# Fitting a nanobody to a charged helical surface

How can a binder grip a surface on which charged and nonpolar side chains lie side by side? Nonpolar groups favor burial, whereas a polar group that gives up its water needs a new partner. This problem arises on the addiction module component from Chitinophaga, where the binding site spans helices and a connecting loop. The binder is a 112-residue nanobody.

Target sequence: MKTEELASKIIVQLKDAKDDGAVEALLDASLKEMEISKISLRQLEERLEEVSPLEVDSVQWMNLRYSRIYLRDQEELQEI

Starting nanobody: EVQLVESGGGLVQAGGSLRLSCVASGITDGLTLAAWYRQPPGNERDWVATISSNGAVYADSVKGRFTVSRDNAKNTLYLQMNSLEPEDTATYYCWDVNNNIWGQGTLVTVSS

Folding the sequences together gives this model.
């Protein structure tokens, strides 16, 4: 799986994630996929940062913002 | 509590087709955000497809061969698998993302 494919999947999935728990579940699954595909957290974060608030709906945007916080927390744990 | 039960797996020859079902029971929101994953023998669980209110997305490895669909009246998620290859051999799981519930899995074996 390429970084662009993963990011596109995540952005589509975030449209219908109803709460932070669903977002975390999606991202936990994606972290496992990243390990298999050798995609770094930095590569994924860079793609997600490119998303404009004009390109997504309000639910996707709110969930995307939480996703970036969650991923940064996971990155911090890896650096310890 | 929501429970998911997959069915429709089995042994099929390469080039064949199977249709998997995932039936949700209990209190459900109609599988609004749901996915199929698969775990090949001795490997990690891989994403296959996701269905949302905005349509479906597929892994590159299955595009054009697999179709995910949903019947909200039956609370059922489907995976139509065509042009099966030996590499598609795996246990297939459905996932209700918003409730974070996985099914038990159904085994698909594709022989050459």
């Amino acid at each position: 799986m390429k970084t662009e494919e993963l990011a596109s999947k995540i952005i589509v999935q975030l449209k219908d994630a109803k709460d932070d728990g669903a977002v975390e579940a999606l991202l936990d699954a994606s972290l496992k996929e990243m390990e298999i595909s050798k995609i770094s957290l930095r590569q994924l974060e860079e793609r997600l940062e490119e998303v404009s608030p004009l390109e997504v709906d309000s639910v996707q945007w709110m969930n995307l913002r939480y996703s970036r916080i969650y991923l940064r927390d996971q990155e911090e744990l890896q650096e310890i | 509590e929501v429970q998911l039960v997959e069915s429709g797996g089995g042994l099929v020859q390469a080039g064949g087709s199977l249709r998997l079902s995932c039936v949700a029971s209990g209190i459900t929101d109609g599988l609004t955000l749901a996915a199929w994953y698969r775990q090949p023998p001795g490997n990690e669980r891989d994403w296959v497809a996701t269905i949302s209110s905005n349509g479906a997305v597929y892994a590159d490895s299955v595009k054009g061969r697999f179709t995910v669909s949903r019947d909200n009246a039956k609370n059922t998620l489907y995976l139509q698998m065509n042009s099966l290859e030996p590499e598609d051999t795996a246990t297939y799981y459905c996932w209700d993302v918003n409730n974070n519930i996985w099914g038990q899995g159904t085994l698909v074996t594709v022989s050459s």

Residues are numbered sequentially along each chain, without an antibody numbering scheme. All structures and binding effects here come from computation, and none is measured.

At the outset, the nanobody's three binding loops, CDR1, CDR2 and CDR3, meet the target between Val12 and Ala29, while its framework reaches outlying residues such as Glu5, Glu33 and Ile36. Each mutant is made from, and compared with, the working design, meaning the best so far.

## 1. Position 98

Arginine in place of the binder's Asn98 is predicted to be severely damaging. This CDR3 asparagine hydrogen-bonds to the backbone of target Asp16 and Lys18 and packs against Lys18. The mutant has no reliable binding pose. Arginine can donate hydrogen bonds, but it is probably too long to reproduce those of a short amide. Asn98 stays.

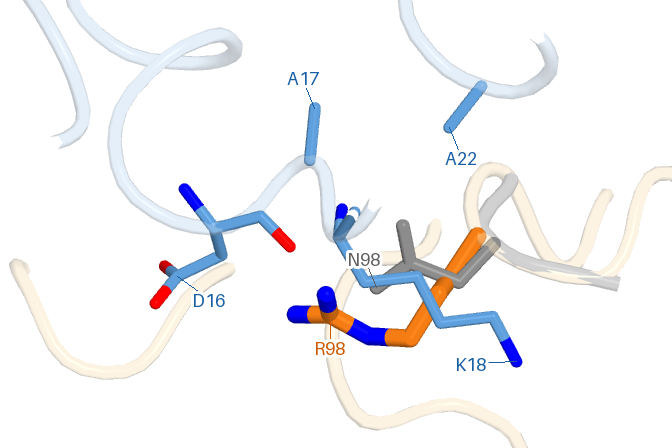
Arginine in place of Asn98 is overlaid on the earlier pose near target Asp16, Ala17 and Lys18, with the old side chain gray, the new one orange and target residues blue. In every panel, a dashed line is a polar contact in that particular model; the text counts only contacts that most of the models share.

## 2. Position 98

With leucine in place of Asn98, the mutant scores far below the working design and is set aside. No dependable complex emerges. Leucine is close to asparagine in size but its side chain cannot hydrogen-bond, which suggests that the target's loop backbone needs a polar partner here.

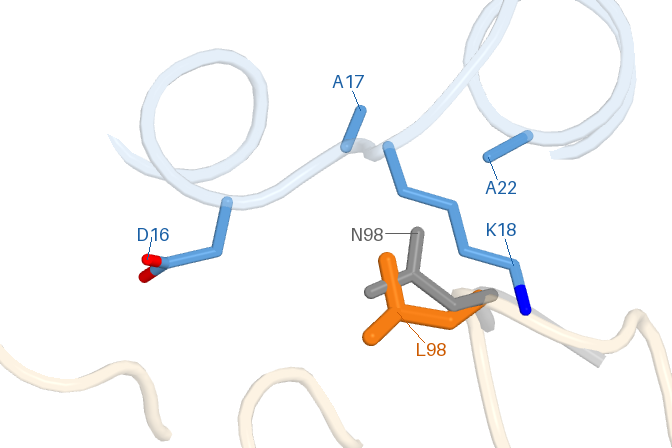
Leucine in place of Asn98 is laid onto the earlier pose beside target Asp16, Ala17, Lys18 and Ala22.

## 3. Position 98

Proline in place of Asn98 is predicted to impair binding greatly. The pose is again uncertain. Proline lacks the side-chain amide that engages target Asp16 and Lys18, and its ring may also distort CDR3. The working design is unchanged.

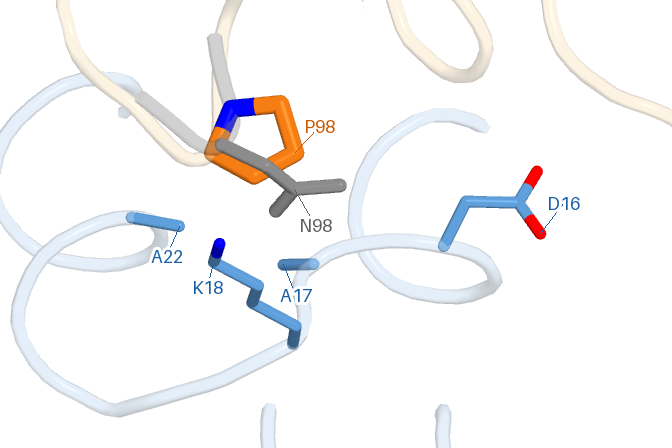
Proline in place of Asn98 is superimposed on the earlier pose near target Asp16, Ala17, Lys18 and Ala22.

## 4. Position 54

Serine in place of Asn54, in CDR2, makes the modelled interaction stronger. Asparagine packs against target Lys15, whereas the smaller serine only grazes Val12 and Asp16. Elsewhere, binder Ser52 settles against target Asp16 and binder Asn100 against target Ala25, while binder Leu33 loses its packing on target Ala17 and Leu26. These mixed changes offer no clear explanation for the gain. The mutant becomes the working design.

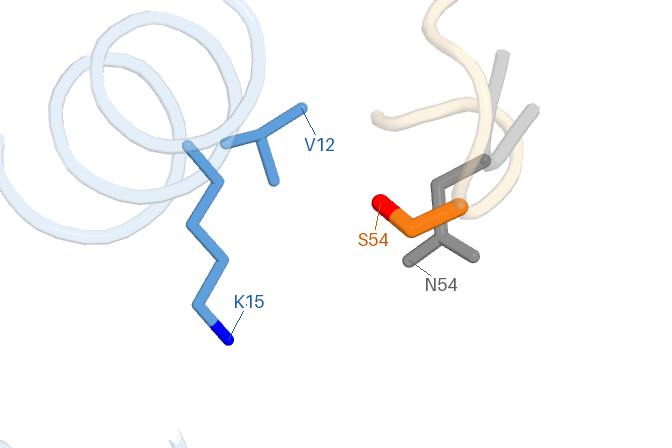
Serine in place of Asn54 is shown with target Val12 and Lys15.

## 5. Positions 54 and 57

Histidine in place of Ser54, together with proline in place of Val57, outperforms the working design in silico. Histidine packs against target Lys15 and hydrogen-bonds to Asp16 and Gln60, as suits a ring with both a flat face and polar nitrogens. Val57 only brushes target Ser8, Lys9 and Val12, but proline rests on Val12 and may stiffen the end of CDR2. Binder Ser52 also gains a hydrogen bond to target Asp16. Both substitutions are carried forward, although their contributions cannot be separated.

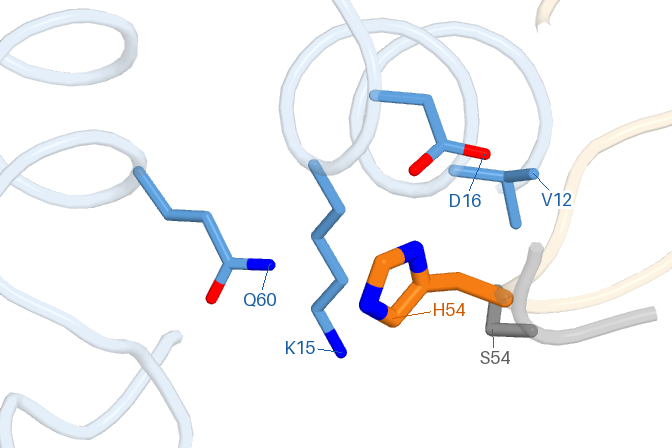
Histidine in place of Ser54 is shown among target Val12, Lys15, Asp16 and Gln60.

## 6. Positions 55 and 98

A mutant with tyrosine in place of both Gly55 and Asn98 underperforms badly in silico, and neither substitution is kept. It cannot be placed on the target with confidence. Gly55, in CDR2, has only glancing contact with target Val12, and a ring there might strain the turn. Losing the Asn98 hydrogen bonds could be enough by itself, so little is learned about position 55.

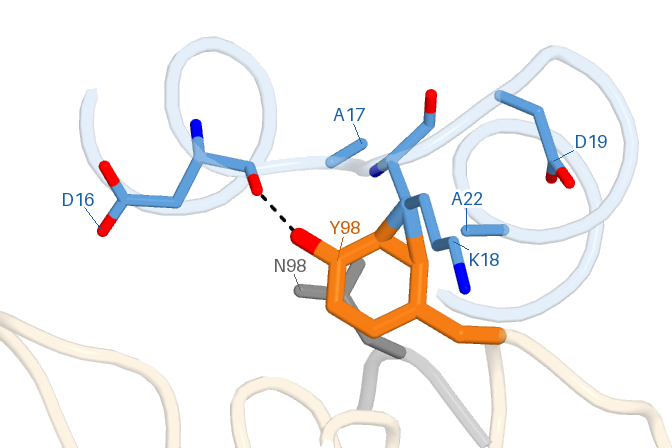
Tyrosine in place of Asn98 is shown near target Asp16, Ala17, Lys18 and Asp19.

## 7. Position 97

The modelled interaction gets much weaker with phenylalanine in place of Val97. This CDR3 valine packs on target Leu26, a natural pairing of aliphatic groups. The mutant lacks a trustworthy pose, plausibly because a broad, rigid ring does not fit the space. Valine is retained.

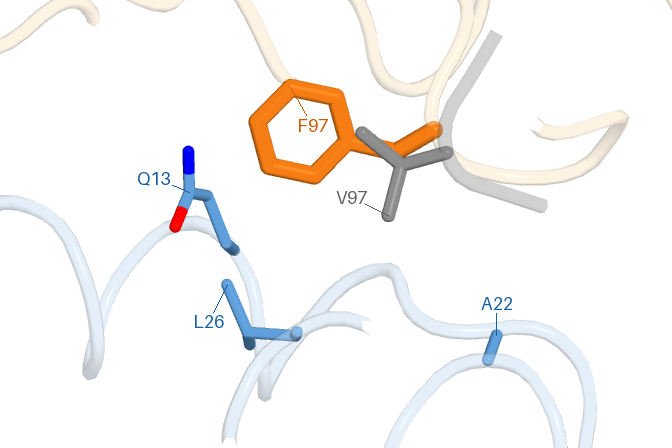
Phenylalanine in place of Val97 is shown with target Gln13, Ala22 and Leu26.

## 8. Positions 33 and 98

Combining tyrosine in place of Leu33 with valine in place of Asn98 is predicted to be highly damaging. Leu33, in CDR1, lies against target Gln13, Asp16 and Ala17, where tyrosine could be too bulky, and valine cannot supply asparagine's side-chain hydrogen bonds. With no credible pose and two changes at once, the cause remains open. Both are discarded.

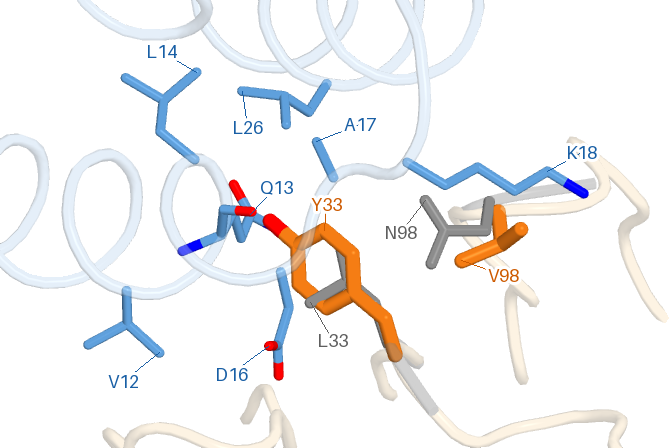
Tyrosine in place of Leu33 and valine in place of Asn98 are overlaid on the earlier pose near target Gln13, Asp16, Ala17, Lys18 and Leu26.

## 9. Positions 50 and 98

Glycine in place of Thr50, paired with arginine in place of Asn98, scores far below the working design, which stands. The complex is poorly defined. Glycine removes a CDR2 side chain that here lightly touches target Lys9 and Gln13. Since Arg98 alone has a similar effect in mutant 1, the glycine's influence is unknown.

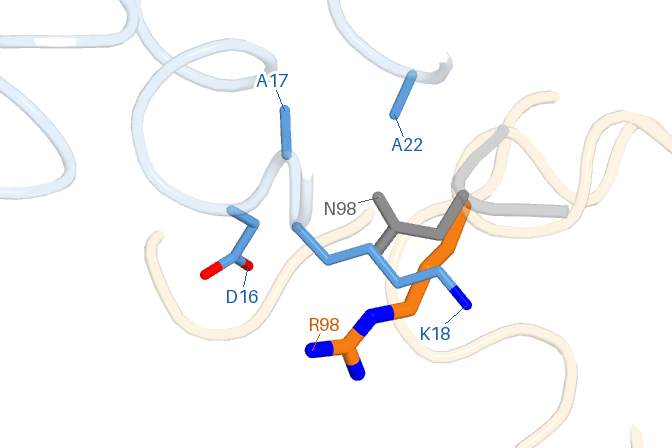
Arginine in place of Asn98 is laid onto the earlier pose by target Asp16, Ala17, Lys18 and Ala22.

## 10. Position 98

Tryptophan in place of Asn98 is predicted to impair binding severely and is dropped. Once more, no pose is convincing. The indole has a hydrogen-bond donor, but on a large ring system. Taken together, the substitutions here suggest that the backbone of target Asp16 and Lys18 calls for a partner that is both compact and polar.

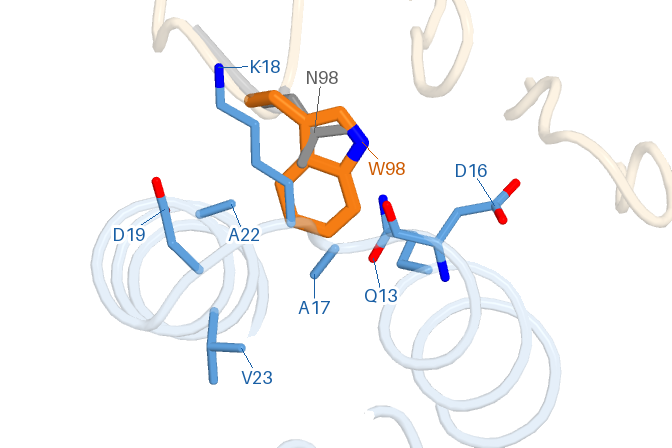
Tryptophan in place of Asn98 is superimposed on the earlier pose among target residues including Asp16, Lys18, Ala22 and Val23.

## 11. Position 95

With tyrosine in place of Trp95, the modelled interaction becomes far weaker. This CDR3 tryptophan covers target Ala25, Leu26 and Ala29, while tyrosine keeps only Ala25. The pose shifts: binder Tyr37 loses its hydrogen bond to target Glu33, and binder Leu33 and Glu44 leave target Gln13 and Ile36, respectively. New contacts, including a salt bridge from binder Asp46 to target Lys32, do not compensate. The broad indole appears to seat the nanobody on this nonpolar patch, and it stays.

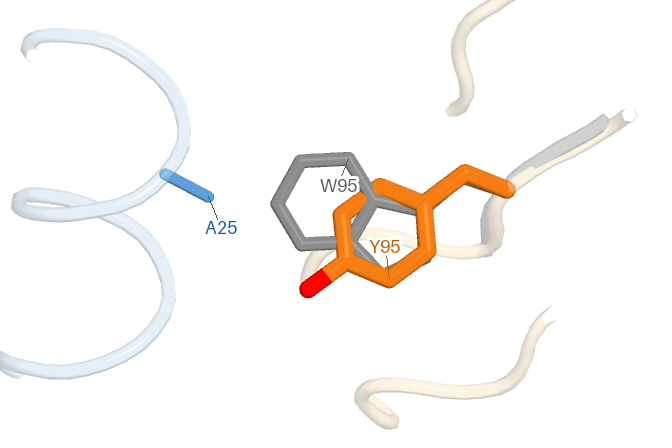
Tyrosine in place of Trp95 is shown beside target Ala25, with the old binder laid onto the new pose.

## 12. Position 52

Aspartate in place of Ser52 underperforms by a wide margin in silico. The CDR2 serine packs on target Asp16 and hydrogen-bonds to it. Aspartate packs on Val12 and Gln13 instead, and brings a negative charge close to Asp16, a likely source of repulsion. Binder Glu44 and Asp46 gain salt bridges to target Lys32, but the contacts from binder Tyr37 to target Glu33 and from binder His54 to target Lys15 disappear. Ser52 is kept.

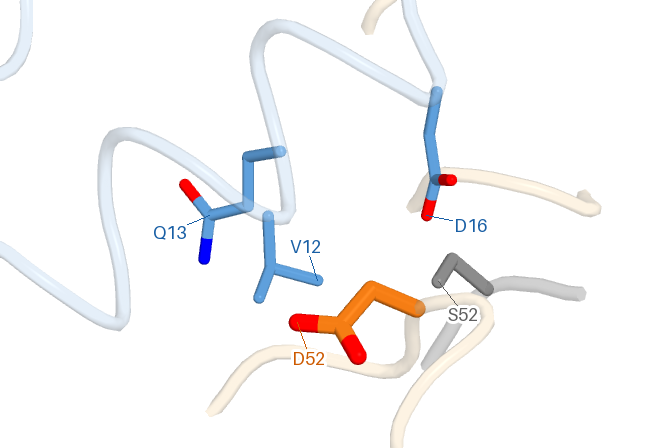
Aspartate in place of Ser52 is shown with target Val12, Gln13 and Asp16.

## 13. Positions 52 and 54

Arginine in place of Ser52, along with phenylalanine in place of His54, is predicted to be very damaging. No reliable pose is found. Arginine complements the charge of target Asp16 but may be too large for serine's niche, and phenylalanine cannot make histidine's hydrogen bonds to target Asp16 and Gln60. Either could be responsible, and neither is adopted.

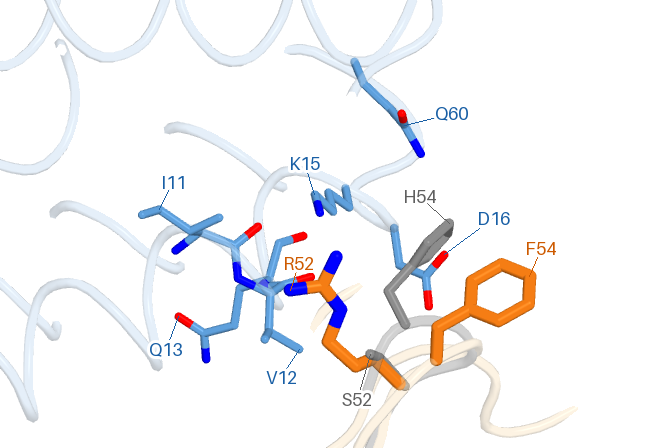
Arginine in place of Ser52 and phenylalanine in place of His54 are overlaid on the earlier pose near target Val12, Lys15, Asp16 and Gln60.

## 14. Position 99

The mutant with tryptophan in place of Asn99 scores below the working design. The CDR3 asparagine hydrogen-bonds to target Lys18, which tryptophan scarcely contacts, so the larger side chain seems to give up a polar bond for little packing. Binder Thr50 gains a hydrogen bond to target Gln13, while binder Ser52 loses its bond to target Asp16. Asn99 remains.

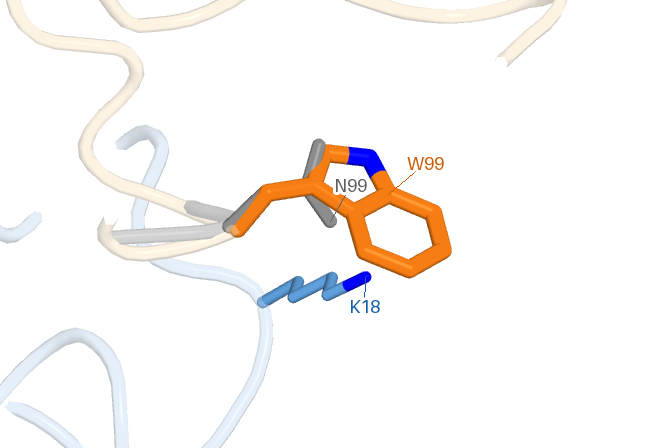
Tryptophan in place of Asn99 is shown next to target Lys18.

## 15. Position 100

Leucine in place of Asn100 makes the modelled interaction much weaker. This CDR3 asparagine packs on target Ala25, seemingly a suitable neighbor for leucine, yet the mutant's pose is uncertain. That contact does not explain the loss; the amide may help shape the loop. The substitution is not kept.

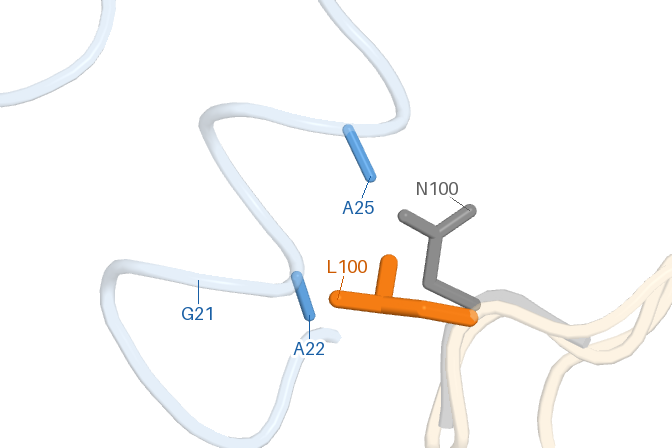
Leucine in place of Asn100 is laid onto the earlier pose near target Gly21, Ala22 and Ala25.

## 16. Position 97

Isoleucine in place of Val97 is predicted to be advantageous. It preserves the packing on target Leu26 and also reaches Gln13. One extra carbon, with valine's branching retained, probably fills space that cannot accommodate phenylalanine. Binder Thr50 gains its hydrogen bond to target Gln13 and binder Ser52 loses its bond to target Asp16, but the same exchange occurs in mutant 14, so it is unlikely to account for the gain. Ile97 joins the working design.

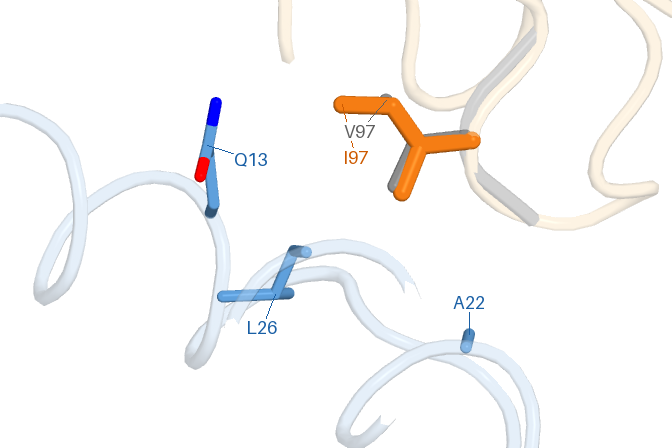
Isoleucine in place of Val97 is shown with target Gln13, Ala22 and Leu26.

## 17. Position 53

Asparagine in place of Ser53 is predicted to be tolerated, scoring about level with the working design. The CDR2 serine hydrogen-bonds to target Asp16 through both backbone and side chain, and asparagine keeps only the backbone bond. Binder Ser52 and His54 make additional contacts with that aspartate, which may offset the loss. With no clear benefit, Ser53 stays.

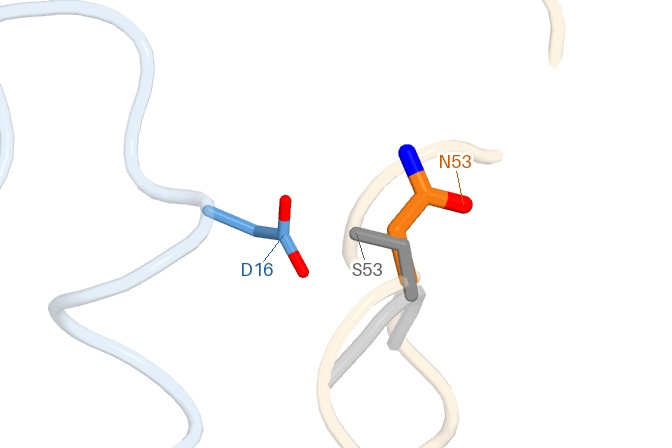
Asparagine in place of Ser53 is shown beside target Asp16.

## The final design

The best design overall is mutant 16, which carries histidine in place of the original Asn54, proline in place of Val57 and isoleucine in place of Val97. It scores far above the starting nanobody, and its interface is predicted with confidence.

Final nanobody: EVQLVESGGGLVQAGGSLRLSCVASGITDGLTLAAWYRQPPGNERDWVATISSHGAPYADSVKGRFTVSRDNAKNTLYLQMNSLEPEDTATYYCWDINNNIWGQGTLVTVSS

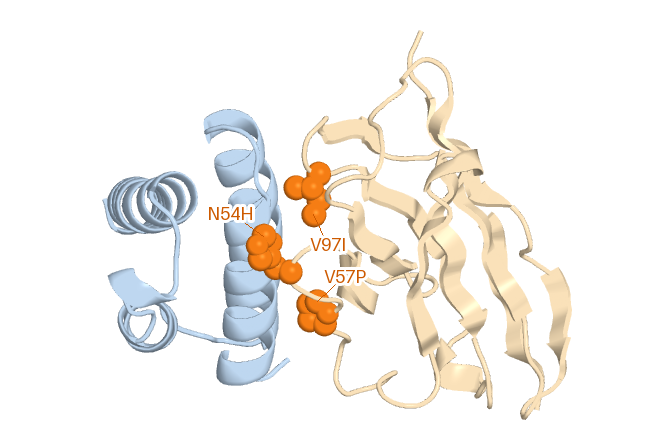
The whole final complex is shown with the target pale blue, the binder pale orange and the side chains that differ from the start as orange spheres.

## What the target wants

The predictions favor nonpolar packing of the proper size beside compact polar groups. On the target patch formed by Ala25, Leu26 and Ala29, they favor the broad ring of binder Trp95, with a branched aliphatic residue at position 97, preferably isoleucine. Along the target loop from Asp16 to Lys18, they favor the amides of binder Asn98 and Asn99. Binder Asn100 is also best retained, for less evident reasons.

Around target Asp16, the preference is for neutral hydrogen-bonding residues: serine at binder position 52 and serine or asparagine at 53. Binder His54, which reaches target Asp16 and Gln60, and Pro57, which rests on target Lys9 and Val12, are favored as a pair. Binder Leu33 and Thr50 and framework residues Tyr37, Glu44, Trp47 and Asp60 complete the interface, though none is tested alone.

The predictions argue against replacing binder Asn98, shrinking the ring at 95, putting bulky aromatics at 97 or 99, and placing a negative charge at 52, next to the target's Asp16.